# A nanobody against a DUF3024 family protein

An arginine reaches out from one strand of the target, a DUF3024 family protein from Comamonadaceae, to meet several side chains of a 121-residue nanobody. Every structure and effect described here comes from comparing computer predictions, not from measurement.

Target sequence: MAFSEFEVRRIIKVVAGFVEKRRPPAYVRDQLDLMFSIEGQSVLLRQKRRLMDGEVIERPFAKATWVKTQQVWKLYWQRADLKWHSYEPAAAVSTIEAFCDVVDKDLYRCFWG

Starting binder: QVQLQESGGGLVQAGGSLRLSCAASRSDVRIAYANWYRQPPGMQRELVATISTDDSTEYADSVKGRFTISRDRARNTVYLQMNSLKPEDTGVYYCNAVLLFLRSGTYQSYWGQGTQVTVSS

The two are predicted to dock like this:
């Protein structure tokens, strides 16, 4: 199932605002930057970095997946095994704003290190 | 003010080992991304090793298999374990790190003062 155009615009507004708040300053962004993507029913937060050969990669670290039947966002974090794991301290939230807040506060040091 | 404190350099014979350390001086910051550079005598500074936010690592071809970058998050310290050292590894080694300031959520990049590594034949 895909989000409607209106839903996508609202999600983008909220998440882009959060990302801009948390982005490193411009002079750092060649080494480390923050961005997001919307993929199907999921919003992913990504860290961007430059490899030694000049290649730029984006690595996801946080994900929220909308589950329409339950009307919640299920939250995940990527562990050292590079696999998605349910974020047990707050496995589901009702709004995309709440997802951003959970990531921002990072009470268990899962997202920002 | 935040400082990166480097240590572990010195004089060592070829084939020997050294471990460099780079510690952030404040407890309210985290090392998000770190690099080791070296500057051989009369040459430009070159990137040697990188450790990223997810602990993934990269190495220059000249040190692969001999050097290992690692991080102790509890000690807020990044290490460079240098094994099988060669005279061409001689130079000043610099730590460069992007620090996350926990209270503000902001990032800043810092350089250490450098530590001398000399490998004799």
């Amino acid at each position: 199932m895909a989000f409607s155009e209106f839903e996508v615009r609202r999600i983008i507004k909220v998440v882009a605002g959060f990302v801009e708040k948390r982005r490193p300053p411009a002079y750092v962004r060649d080494q480390l930057d923050l961005m997001f993507s919307i993929e199907g029913q999921s919003v992913l937060l990504r860290q961007k970095r430059r490899l030694m050969d000049g290649e730029v990669i984006e690595r996801p670290f946080a994900k929220a997946t909308w589950v329409k039947t339950q009307q919640v966002w299920k939250l995940y974090w990527q562990r050292a095994d590079l696999k998605w794991h349910s974020y047990e301290p707050a496995a589901a939230v009702s709004t995309i704003e709440a997802f951003c807040d959970v990531v921002d506060k990072d009470l268990y040091r899962c997202f920002w290190g | 003010q935040v400082q990166l404190q480097e240590s572990g350099g010195g004089l060592v014979q070829a084939g020997g080992s050294l471990r460099l350390s780079c510690a952030a001086s404040r407890s309210d910051v985290r090392i998000a991304y770190a690099n080791w550079y070296r500057q051989p005598p009369g040459m430009q500074r070159e990137l040697v090793a990188t450790i990223s936010t997810d602990d993934s690592t990269e190495y220059a071809d000249s040190v692969k298999g001999r050097f290992t970058i690692s991080r102790d998050r509890a000690r807020n310290t990044v290490y460079l374990q240098m094994n099988s050292l060669k005279p061409e590894d001689t130079g000043v080694y610099y730590c460069n790190a992007v620090l996350l300031f926990l209270r503000s959520g902001t990032y800043q990049s810092y350089w250490g003062q450098g530590t001398q590594v000399t490998v004799s034949s």

Numbering runs sequentially along each chain, without an antibody scheme. The arginine is target R49, which the binder meets through its CDR1 and CDR2 loops, while CDR3 lies against target P24, Y27, V28 and L32. Each round changes the reference, meaning the best design so far.

## Round 1: T106V

Binder T106, in CDR3, has no steady contact with the target. Variant T106V shows essentially no change in predicted affinity. The binder adopts a different pose, with valine against target E39, but gains no apparent advantage. The reference stands.

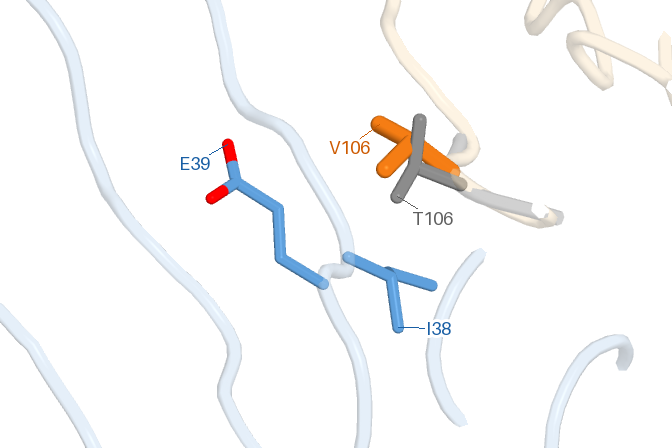
T106V near target I38 and E39, with the old binder laid onto the new pose, the old side chain gray, the new one orange and target residues blue. Throughout, dashed lines are the polar contacts of just the one model drawn; the text goes by what most predictions agree on, which may be fewer bonds.

## Round 2: T50M + S56W

In CDR2, binder T50 grazes target M52, and S56 hydrogen-bonds to target R49. Given both changes, predicted binding drops. No reliable pose emerges. The larger side chains may crowd the strand, though neither can be blamed alone, and both are discarded.

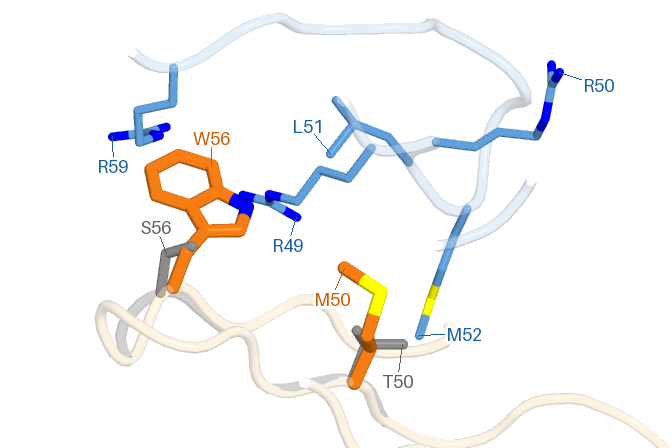
T50M + S56W laid onto the earlier pose, near target R49, M52 and R59.

## Round 3: S56A

Alanine removes the hydroxyl through which binder S56 bonds to target R49. Predicted affinity goes down, and the binder's placement becomes uncertain. The hydrogen bond probably helps position CDR2 in this reference, so serine stays.

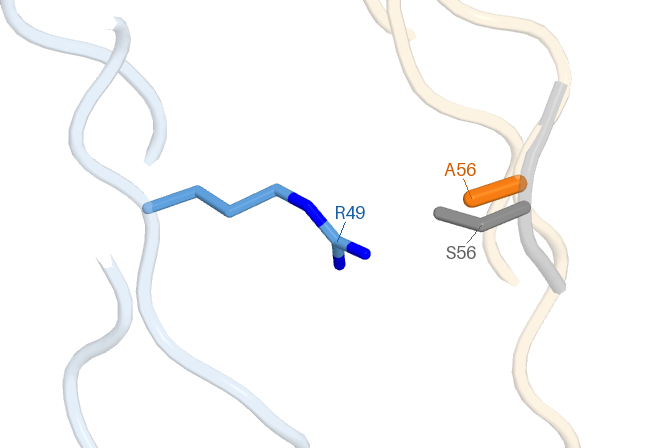
S56A beside target R49.

## Round 4: S52Q

Binder S52, also in CDR2, both packs against target R49 and hydrogen-bonds to it. The S52Q variant shows a predicted loss in affinity and has no dependable pose. Glutamine can form hydrogen bonds too, but may be too long for this space. The change is dropped.

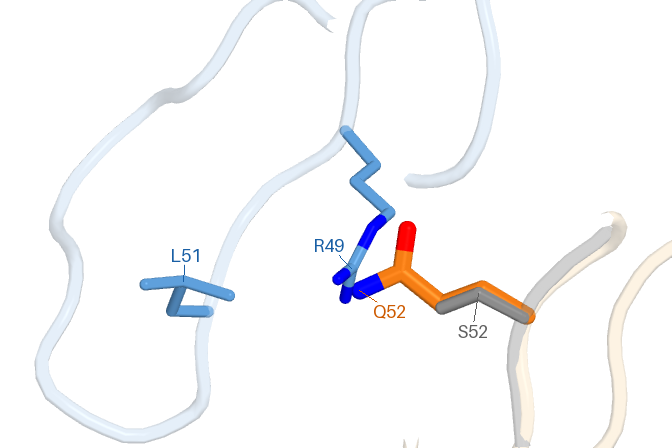
S52Q laid onto the earlier pose, beside target R49 and L51.

## Round 5: Y33Q + S52P

Binder Y33, in CDR1, rests on target R49 and bonds to the backbone of R50, while binder S52 packs and bonds against R49. With the pair replaced, modelled binding rises.

Q33 now touches target Q31, and P52 keeps the packing on R49 without the hydrogen bond. Binder Q108 gains a bond to target Y27, although binder T53 loses its contacts with target L32 and Q47, and binder N96 its bond to target Q31. Compact, rigid proline may steady CDR2, but the two effects cannot be separated. This variant becomes the reference.

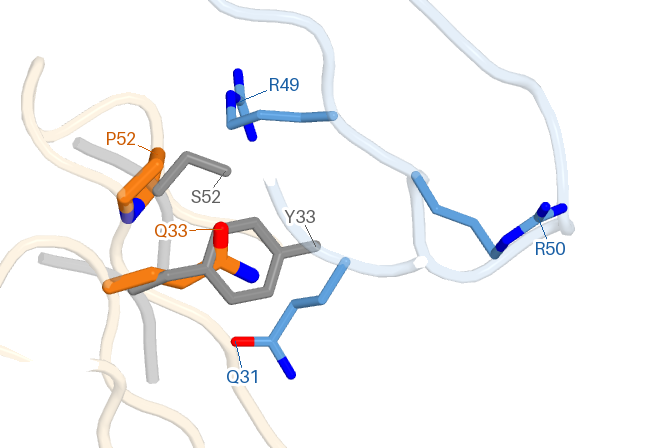
Y33Q + S52P with target Q31, R49 and R50.

## Round 6: Y107D

Binder Y107, in CDR3, lies on target P24 and L32. Predicted affinity for the Y107D variant falls sharply, and no convincing pose remains. A short, charged aspartate is probably a poor cover for these nonpolar side chains. Tyrosine stays.

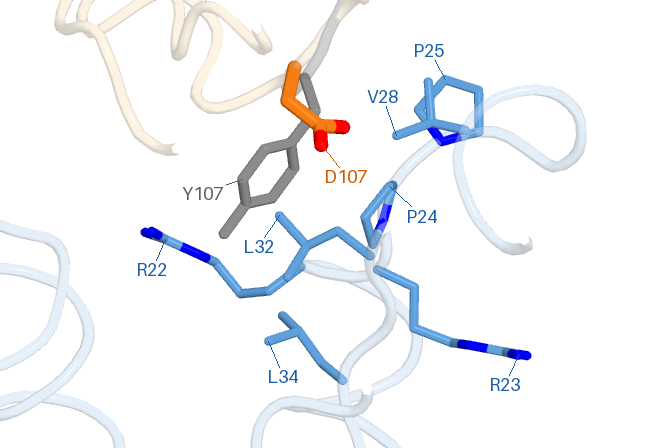
Y107D laid onto the earlier pose, near target P24, P25, V28 and L32.

## Round 7: Q108F

Binder Q108, in CDR3, hydrogen-bonds to target Y27. Variant Q108F shows a loss in computed affinity. The binder shifts to another pose, with phenylalanine on target S37 and R46. The ring cannot replace glutamine's hydrogen bond, which may help hold the original arrangement, and the change is set aside.

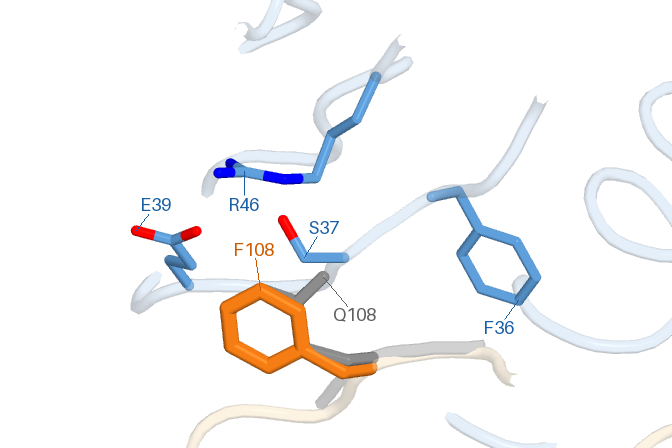
Q108F near target S37 and R46, with the old binder laid onto the new pose.

## Round 8: Y107R

Arginine replaces the binder ring that covers target P24 and L32. Predicted binding drops steeply, with no trustworthy pose. Both charges have now fared badly here, suggesting that the patch prefers a neutral partner. The reference is unchanged.

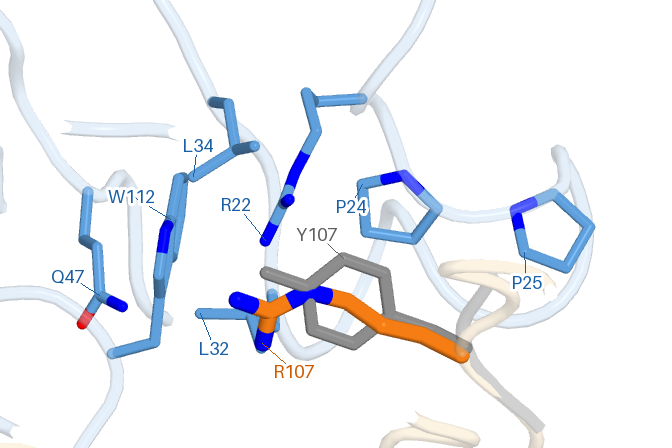
Y107R laid onto the earlier pose, near target R22, P24, L32 and W112.

## Round 9: E58D

Binder E58, in CDR2, packs along target L51 and M52 and bonds to the M52 backbone. Expected affinity for E58D goes far down, and the pose is no longer well defined. Aspartate keeps the charge but is one methylene shorter, so reach probably matters. Glutamate is retained.

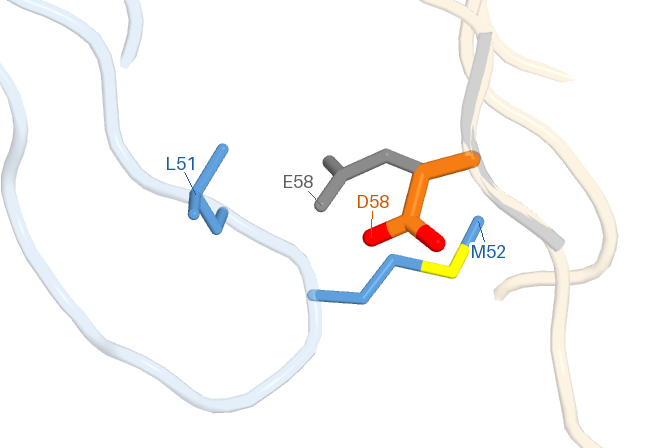
E58D laid onto the earlier pose, beside target L51 and M52.

## Round 10: D54S + S109Y

Binder D54, in CDR2, forms a salt bridge with target R59. Binder S109, in CDR3, packs on target Y27 and bonds to it through the backbone. The double variant shows a large predicted loss in affinity and no reliable pose. Serine offers R59 little contact, and tyrosine may crowd Y27, but either could be responsible. Neither is kept.

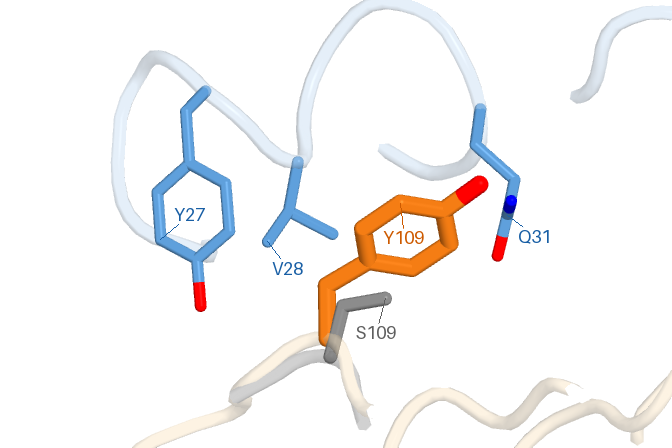
S109Y laid onto the earlier pose, near target Y27, V28 and Q31.

## Round 11: Y107K

Lysine takes the place of binder Y107 over target P24 and L32. Modelled binding drops heavily, leaving the placement uncertain. A flexible chain with a charged tip apparently cannot stand in for a flat ring, and the reference holds.

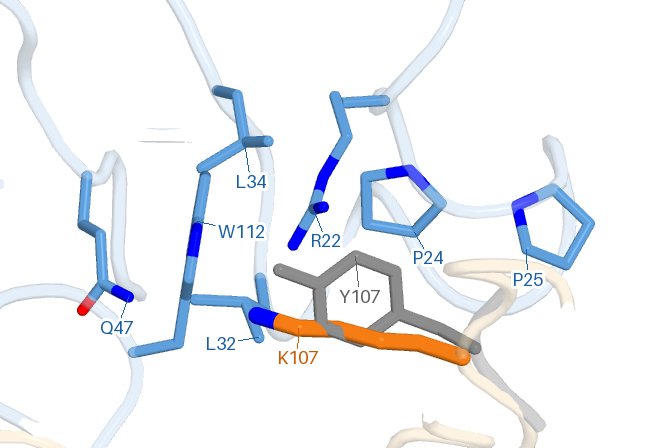
Y107K laid onto the earlier pose, near target P24, L32 and W112.

## Round 12: Y107F

This change removes only the hydroxyl from the binder ring on target P24 and L32. Predicted affinity goes up.

F107 keeps both contacts and adds target W112, probably because a wholly nonpolar ring settles better into the patch. Elsewhere, binder R30 bonds to the target D106 backbone, binder T53 regains its bond to target Q47, and binder E58 regains a salt bridge with target R49. Binder Q33 loses its packing on target Q31. Y107F joins the reference.

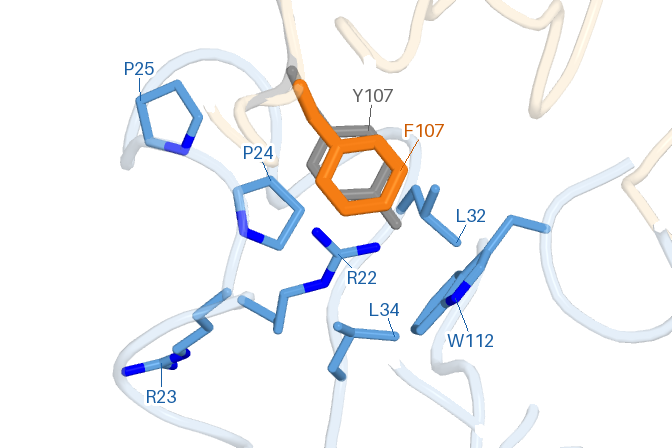
Y107F with target P24, L32 and W112.

## Round 13: G105K

Binder G105, in CDR3, only brushes target R22. Variant G105K shows a gain in predicted affinity. The lysine packs against target R22 and D104 and bonds to the D104 backbone. Its length seems to reach helical surface that glycine leaves unused, and it is carried forward.

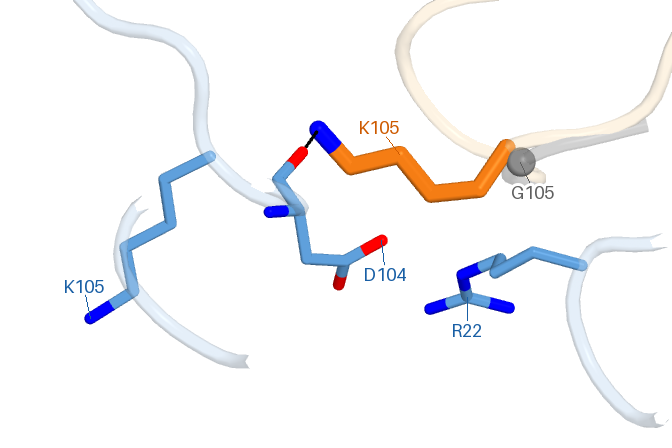
G105K with target R22, D104 and K105.

## Round 14: F107V + S109D

Binder F107 covers target P24, L32 and W112, while binder S109 bonds to target Y27 and Q31. Given both changes, predicted binding drops sharply and no credible pose is found. Valine may be too small for the patch, or aspartate may disturb the polar contacts. The pair is discarded without separating these causes.

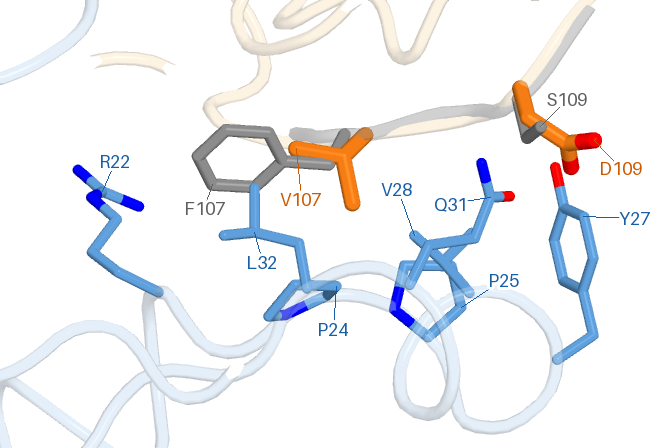
F107V + S109D laid onto the earlier pose, near target P24, Y27, Q31 and L32.

## Round 15: T106R

Binder T106 still has no steady partner on the target. Computed affinity for the T106R variant goes far down. In a different pose, the arginine touches target M35, forms salt bridges with the target's E39 and E58, and sits close to the like charge of target R46. These contacts probably do not repay the disruption of the previous interface. Threonine stays.

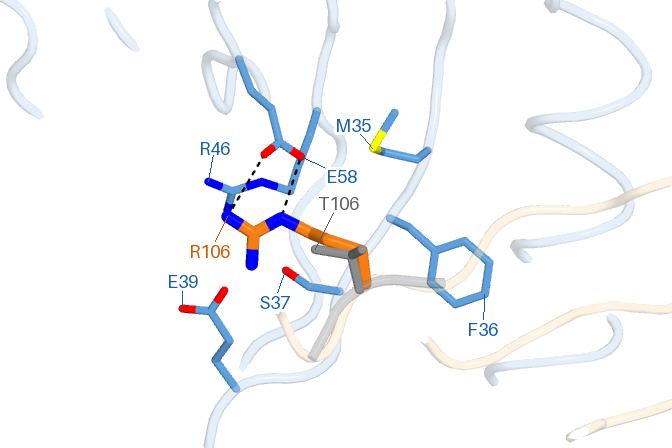
T106R near target M35, E39, R46 and E58, with the old binder laid onto the new pose.

## Round 16: D54I

Binder D54 now forms salt bridges with target R49 and R59. Variant D54I shows a predicted gain in affinity.

Isoleucine packs on target R59, F61 and F111. Binder Q33 gains a bond to the target Q31 backbone, while binder S56 loses its bond to target R49. Covering the aromatic rings apparently outweighs the lost salt bridges, perhaps because neighbouring binder D55 pairs with both arginines. The change is kept.

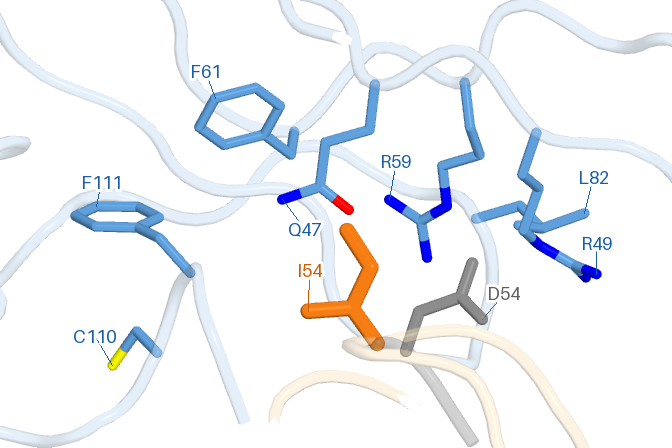
D54I with target R49, R59, F61 and F111.

## What this target wants from a binder

The best design carries Y33Q + S52P + D54I + G105K + Y107F. It has a confidently modelled interface and is predicted to bind far better than the starting nanobody.

Final binder: QVQLQESGGGLVQAGGSLRLSCAASRSDVRIAQANWYRQPPGMQRELVATIPTIDSTEYADSVKGRFTISRDRARNTVYLQMNSLKPEDTGVYYCNAVLLFLRSKTFQSYWGQGTQVTVSS

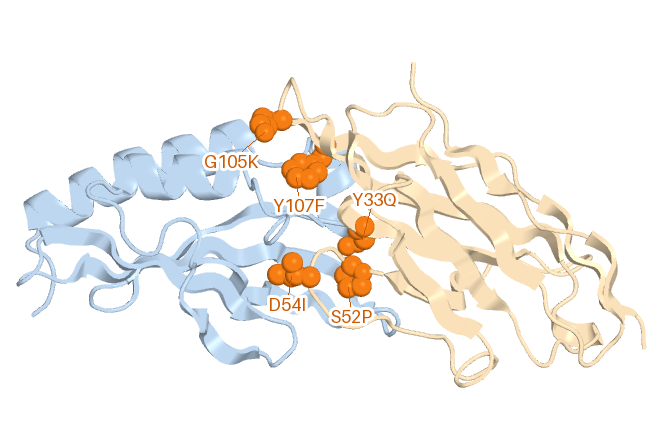
The final complex, with the target pale blue, the binder pale orange and the changed side chains as orange spheres.

The predictions favor nonpolar cover for two patches: phenylalanine at binder position 107 for target P24, L32 and W112, and isoleucine at 54 for target F61 and F111. Around target R49 they favor a compact residue at binder 52, with proline tested only alongside Q33, and the full reach of glutamate at 58. Binder D55 supplies further charge pairing, although it was never varied.

At the edges, the models favor lysine at binder 105 reaching target D104, and polar Q108 and S109 facing target Y27 and Q31. They disfavor charge at binder 107, a shorter acid at 58, glutamine at 52, phenylalanine at 108 and arginine at 106. Alanine at 56 is also disfavored, at least while serine there bonds to target R49. In these predictions, the gains come from fitting the existing site more closely, and no change that moves the binder to a different pose improves it.